User: One loop arginine of the surface antigen domain-containing protein from Azospirillum lies against both the sheet and the helix of an 84-residue minibinder.

The target sequence is: MRTLLSLALATICAAQLFATNPAQAQFGLFLRNRGDLQFTDEDWQLFRDAVIKTLEEPNAGNRTEWQNPKTNMHGDVFVENTLQIEGAPCARLRARIVRTEENIRRLTFCRDAGGRWAIAPD

The starting binder is: MKLKVLESRKKTKVSDDGKSTTTAIASLVEDDDGNKYVELSATLTEGKKIVPMSIEYKADNVDLDKELDEIIDEAEEAPNFKIN

Expert: That is target Arg34. All structures and binding effects here come from computed models of the interface, not from measurement. Mutations are always in the binder, and each mutant is compared with the parent sequence, the best design so far.

User: Ser54 pairs backbones with target Arg106, Tyr57 rests on target Arg34, Gly35 and Asn103, and Ala78 touches target Ile119. Suppose p.Ser54Asn/p.Tyr57Asp/p.Ala78Val were present. Would the binder be poorer?

Expert: Yes, it is predicted to be poorer. Asn54 adds a hydrogen bond to Arg106, Val78 reaches target Phe30, and Asp57 forms salt bridges with target Arg34 and Arg105. These may not repay the lost aromatic packing, though no mutation is isolated.

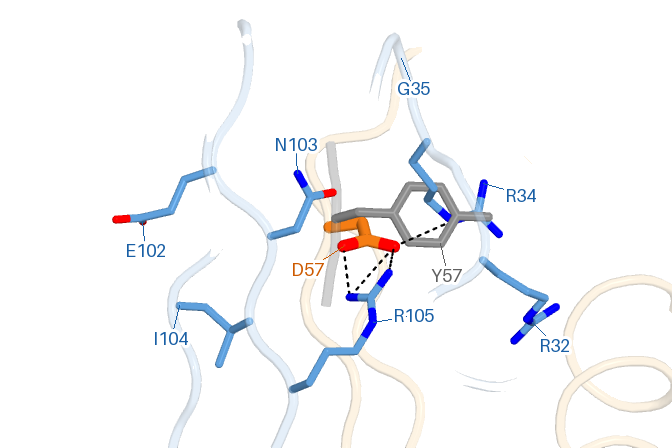
Binder p.Tyr57Asp near target Arg34 and Arg105, with the old side chain gray, the new one orange and target residues blue. The close-ups each come from a single predicted structure, whose polar contacts are dashed; the description keeps to bonds found in a majority of the models.

User: Thr23 has no steady target contact, Ser54 pairs with target Arg106, and Asp73 grazes target Arg32. Does p.Thr23Val/p.Ser54Asp/p.Asp73Glu weaken or strengthen association?

Expert: It strengthens the predicted association and becomes the parent sequence. Val23 stays off the target, while Asp54 and Glu73 gain salt bridges to target Arg92 and Arg32, respectively. Glutamate's extra reach may help, but the credit cannot be divided.

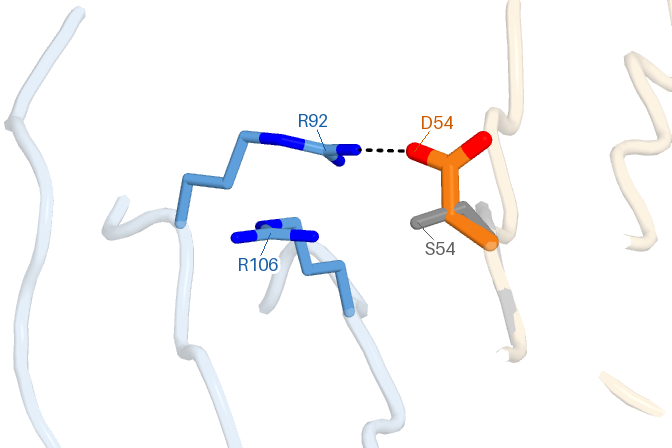
Binder p.Ser54Asp with target Arg92 and Arg106.

User: Helix residue Glu67 forms a salt bridge with target Arg34. In your opinion, does p.Glu67Met push affinity up or down?

Expert: Far down, by prediction. Methionine only brushes Arg34, and the missing negative charge is the likely cost.

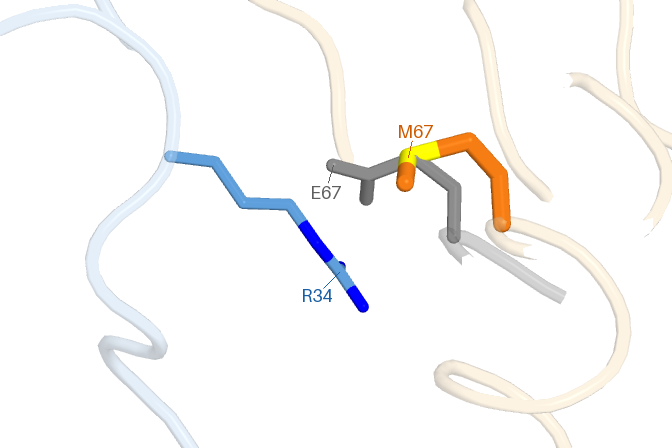
Binder p.Glu67Met beside target Arg34.

User: Asp54 contacts target Arg92 and Arg106, and helix residue Pro79 lies on target Ala120. Is p.Asp54Ser/p.Pro79Lys likely to harm binding?

Expert: No, it is predicted to help, and this mutant becomes the parent sequence. Ser54 keeps the backbone bond but loses Arg92, so that salt bridge seems dispensable. Lys79 hardly meets Ala120. Elsewhere, binder Glu56 and Glu77 gain salt bridges to Arg106 and target Arg32, respectively, which may contribute.

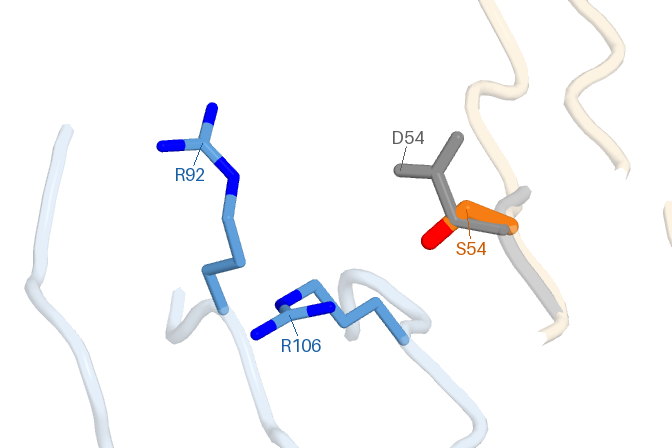
Binder p.Asp54Ser with target Arg92 and Arg106.

User: Ser54 again makes only its backbone bond to target Arg106. Evaluate p.Ser54Pro against the parent sequence.

Expert: It probably underperforms badly, and no reliable bound arrangement emerges. Proline lacks an amide hydrogen and constrains the backbone, which likely disrupts pairing between the binder and target strands.

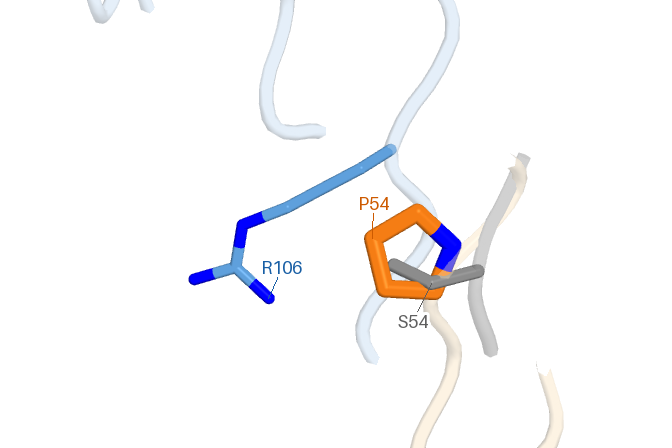
Binder p.Ser54Pro, laid onto the earlier design's pose, beside target Arg106.

User: Loop residue Phe81 nestles among target Gln26, Phe27, Phe30, Phe109 and Ile119, with a backbone bond to the last. Can p.Phe81Trp out-bind the parent sequence?

Expert: No, its predicted binding falls short. Tryptophan retains every partner except Phe109, suggesting that the larger ring sits less well in this hydrophobic pocket.

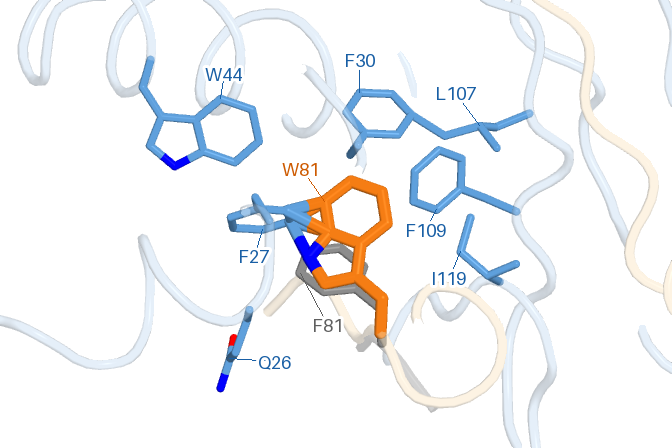
Binder p.Phe81Trp among target Phe27, Phe30, Phe109 and Ile119.

User: Suppose p.Phe81Glu replaced that same pocket-filling ring. Would the binder be poorer?

Expert: Yes, poorer in the model. Only the backbone bond to target Ile119 survives at this position. A charged side chain presumably cannot replace a ring among nonpolar neighbors.

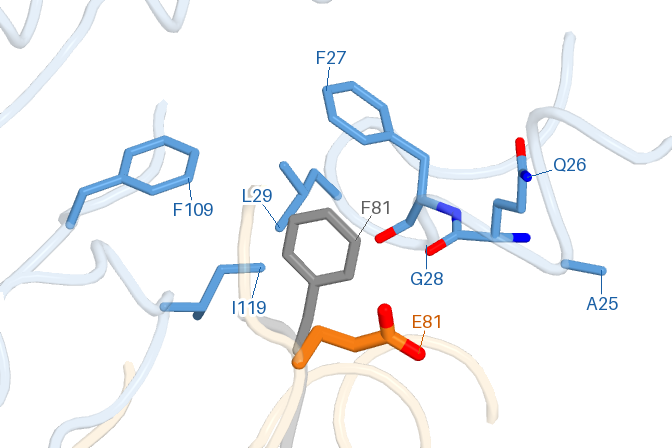
Binder p.Phe81Glu near target Phe27, Phe109 and Ile119.

User: Helix residue Glu70 only skims target Arg32 and Arg34 in this parent sequence. Does p.Glu70Trp weaken or strengthen association?

Expert: It greatly weakens the predicted association. Tryptophan lies against both arginines, but binder Leu40 and Ile55 lose Arg34. Its bulk may displace that arginine.

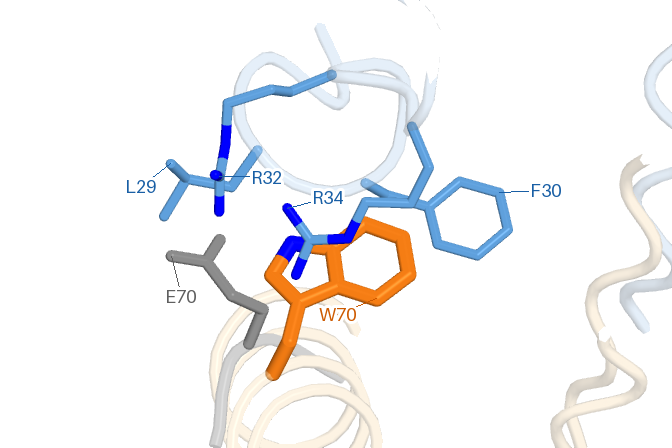
Binder p.Glu70Trp with target Arg32 and Arg34.

User: Strand residue Ile55 touches target Arg34 and Arg105. Would you say p.Ile55Val moves affinity up or down?

Expert: Neither direction, the prediction suggests, so the parent sequence stays. Valine keeps Arg105 and loses Arg34. A slightly smaller branched side chain apparently serves this strand equally well.

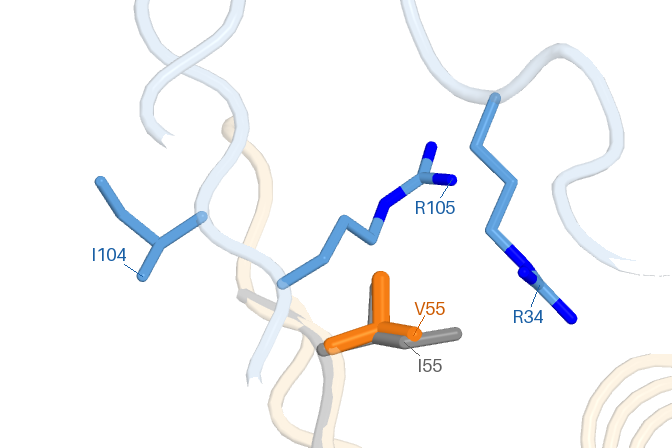
Binder p.Ile55Val with target Arg34, Ile104 and Arg105.

User: Tyr57 covers target Arg34, Gly35 and Asn103, Lys58 forms a salt bridge with target Glu101, and Ala78 touches target Phe30 and Ile119. Is p.Tyr57Trp/p.Lys58Asn/p.Ala78Tyr likely to be harmful?

Expert: Yes, very harmful to predicted binding. Trp57 keeps the same partners, and Asn58 touches Glu101 without the charge pairing. Tyr78 hydrogen-bonds to the target backbone around Gln26, while binder Phe81 loses Phe30. Crowding and the lost salt bridge are both plausible causes.

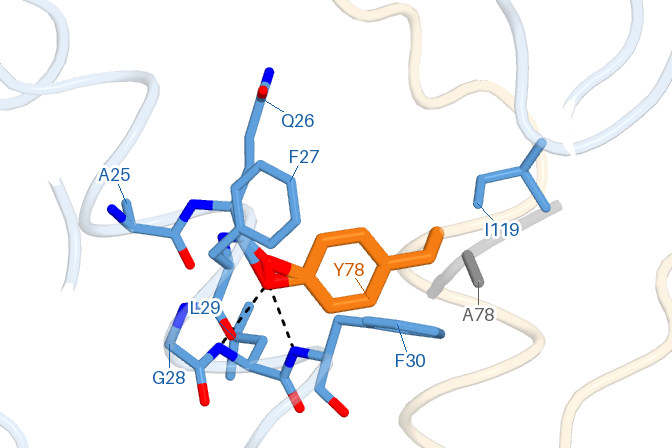
Binder p.Ala78Tyr near target Gln26, Phe27, Leu29 and Phe30.

User: Glu67 and Glu77 form salt bridges with target Arg34 and Arg32, respectively, and Phe81 fills its pocket. How does p.Glu67His/p.Glu77Asp/p.Phe81His compare with the parent sequence?

Expert: It probably underperforms by a wide margin. His67 scarcely reaches Arg34, Asp77 turns to target Leu29, and His81 shifts to target Ala25, Gln26 and Gly28. The losses at 67 and 81 echo earlier mutants, though their shares are unknown.

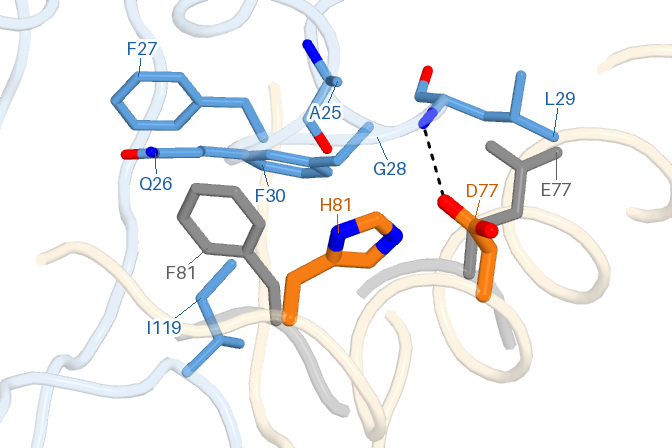
Binder p.Phe81His and p.Glu77Asp near target Ala25, Gln26, Gly28 and Leu29.

User: Leu28, on the binder's second strand, has no steady target contact. Can p.Leu28Tyr out-bind the parent sequence?

Expert: Yes, it is predicted to, and it becomes the parent sequence. Tyrosine makes no steady target contact either, and binder Glu77 loses its salt bridge to target Arg32. The contacts do not explain this gain.

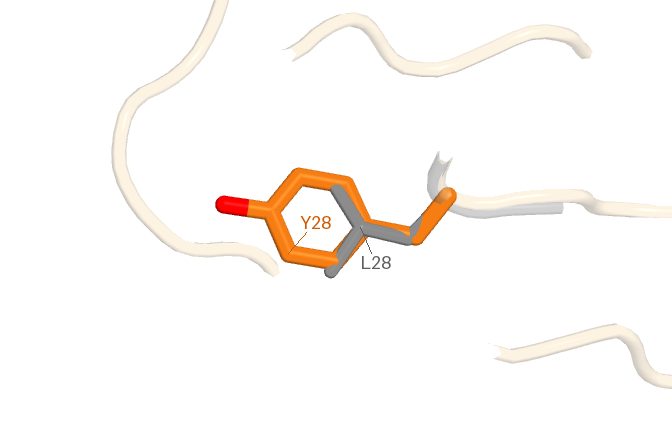
Binder p.Leu28Tyr, with no target residue close enough to be drawn.

User: Met53 touches target Leu107, and Ile55 touches target Arg34 and Arg105. Glu74 lies on target Phe30 and forms salt bridges with target Arg32 and Arg34. Suppose p.Met53Thr/p.Ile55Ala/p.Glu74Phe were present. Would the binder be poorer?

Expert: Yes, much poorer by prediction. Thr53 trades Leu107 for a hydrogen bond to the backbone of target Arg106, Ala55 keeps only Arg105, and Phe74 lies against Phe30 and Leu107. Lost salt bridges and thinner strand packing could both matter.

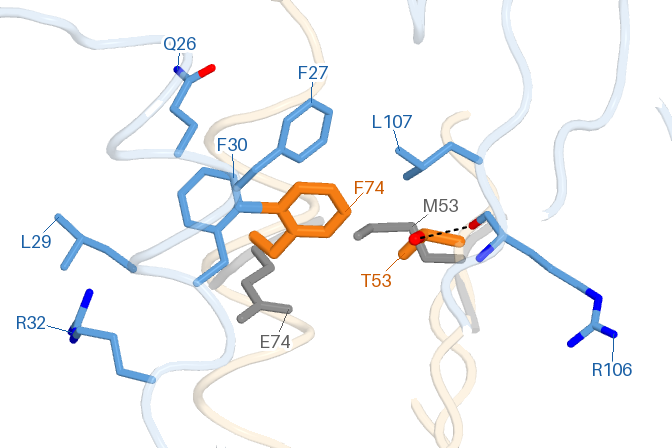
Binder p.Glu74Phe and p.Met53Thr near target Phe30, Arg32, Arg106 and Leu107.

User: Met53 rests on target Leu107, while Glu67 and Glu73 pair with target Arg34 and Arg32, respectively. Does p.Met53His/p.Glu67His/p.Glu73Asp weaken or strengthen association?

Expert: It sharply weakens the modelled association. His53 moves to target Phe30, His67 touches Arg34 without a salt bridge, and the shorter Asp73 hardly reaches Arg32. Loosening the hold on both arginines is a likely part of the cost.

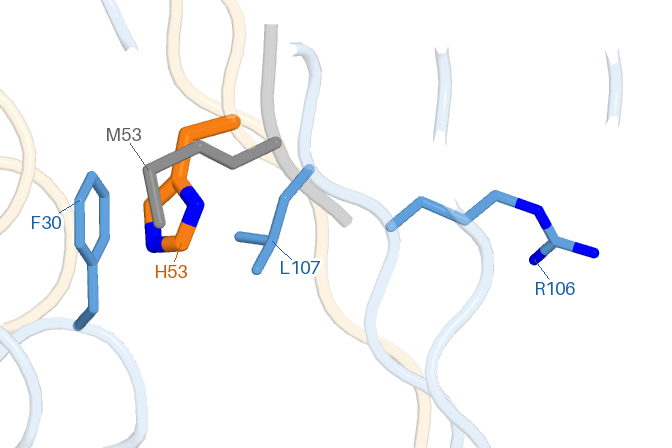
Binder p.Met53His with target Phe30, Arg106 and Leu107.

User: Glu74 meets target Phe30, Arg32 and Arg34. What is your view of p.Glu74Phe alone: affinity up or down?

Expert: Steeply down, in the prediction. The ring meets target Gln26, Phe30 and Leu107, but both salt bridges vanish, as does binder Glu73's bridge to Arg32. This mutation suffices for a large loss, suggesting that charge matters more here than added hydrophobic contact.

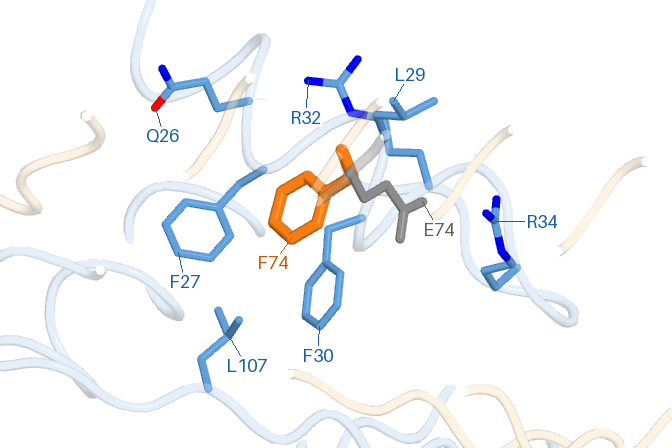
Binder p.Glu74Phe among target Phe30, Arg32, Arg34 and Leu107.

User: Ser54 pairs backbones with target Arg106, and Glu70 now forms a salt bridge with target Arg34. Is p.Ser54Gly/p.Glu70Gln likely to be harmful?

Expert: No, it is expected to be neutral, and the parent sequence stays. Glycine preserves the backbone bond, and glutamine lies against Arg34 and target Arg32. Position 54 seems to work through its backbone, while 70 may depend more on size than charge.

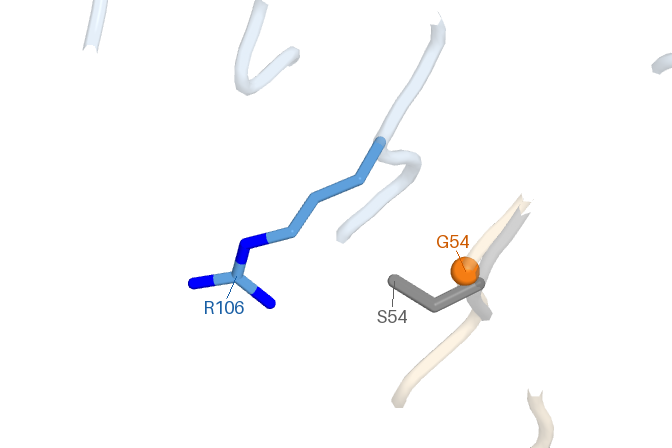
Binder p.Ser54Gly beside target Arg106.

User: Glu56 pairs backbones with target Ile104 and forms a salt bridge with target Arg106. Glu74 holds both loop arginines, and Phe81 occupies the pocket. Evaluate p.Glu56Phe/p.Glu74Pro/p.Phe81Arg against the parent sequence.

Expert: It probably underperforms severely, with no trustworthy model of the complex. Removing two acids, putting proline in a helix and bringing charge to a nonpolar pocket could each contribute.

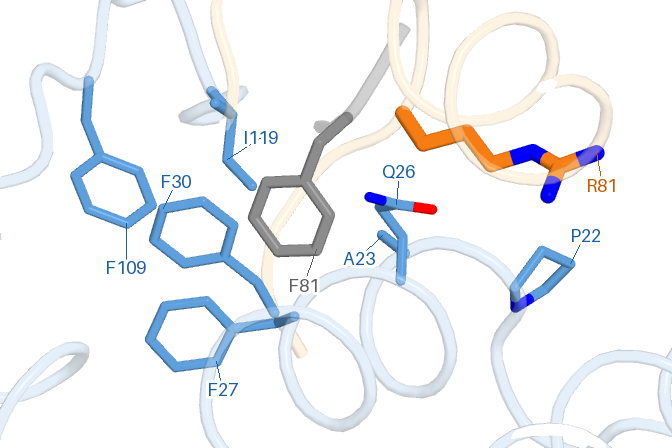
Binder p.Phe81Arg near target Phe27, Phe30, Phe109 and Ile119.

User: Which design is best overall, and what does this target want?

Expert: The best carries p.Thr23Val/p.Leu28Tyr/p.Asp73Glu/p.Pro79Lys and is predicted to bind far better than the start, with a confidently modelled interface.

Its sequence is: MKLKVLESRKKTKVSDDGKSTTVAIASYVEDDDGNKYVELSATLTEGKKIVPMSIEYKADNVDLDKELDEIIEEAEEAKNFKIN

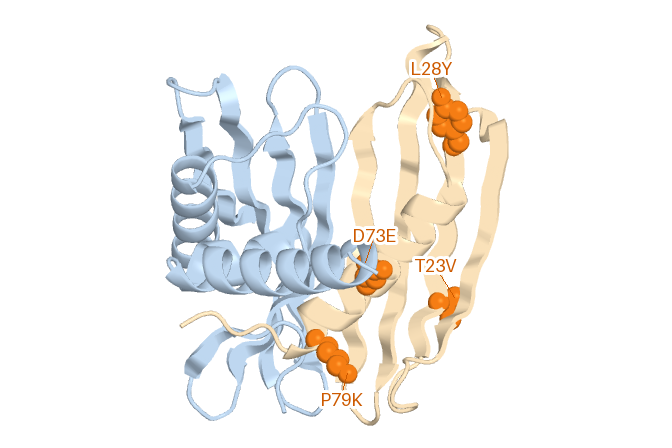
The final complex, with the target pale blue, the binder pale orange and side chains that differ from the start as orange spheres.

The predictions favor an acidic binder helix facing target Arg32 and Arg34, above all Glu67 and Glu74, with Glu73 possibly helping. They favor phenylalanine at binder position 81, over tryptophan or glutamate, for the pocket around target Phe27, Phe30, Phe109 and Ile119. Binder positions 54 and 56 pair backbones with target Arg106 and Ile104; serine or glycine appears adequate at 54, and isoleucine or valine at 55. Binder Met53, Tyr57, Lys58 and Ala78 also line the interface, but change only in combinations, so their requirements are less certain. The models argue against proline at 54, tryptophan's bulk at 70, and trading the acids at 67 or 74 for hydrophobic side chains.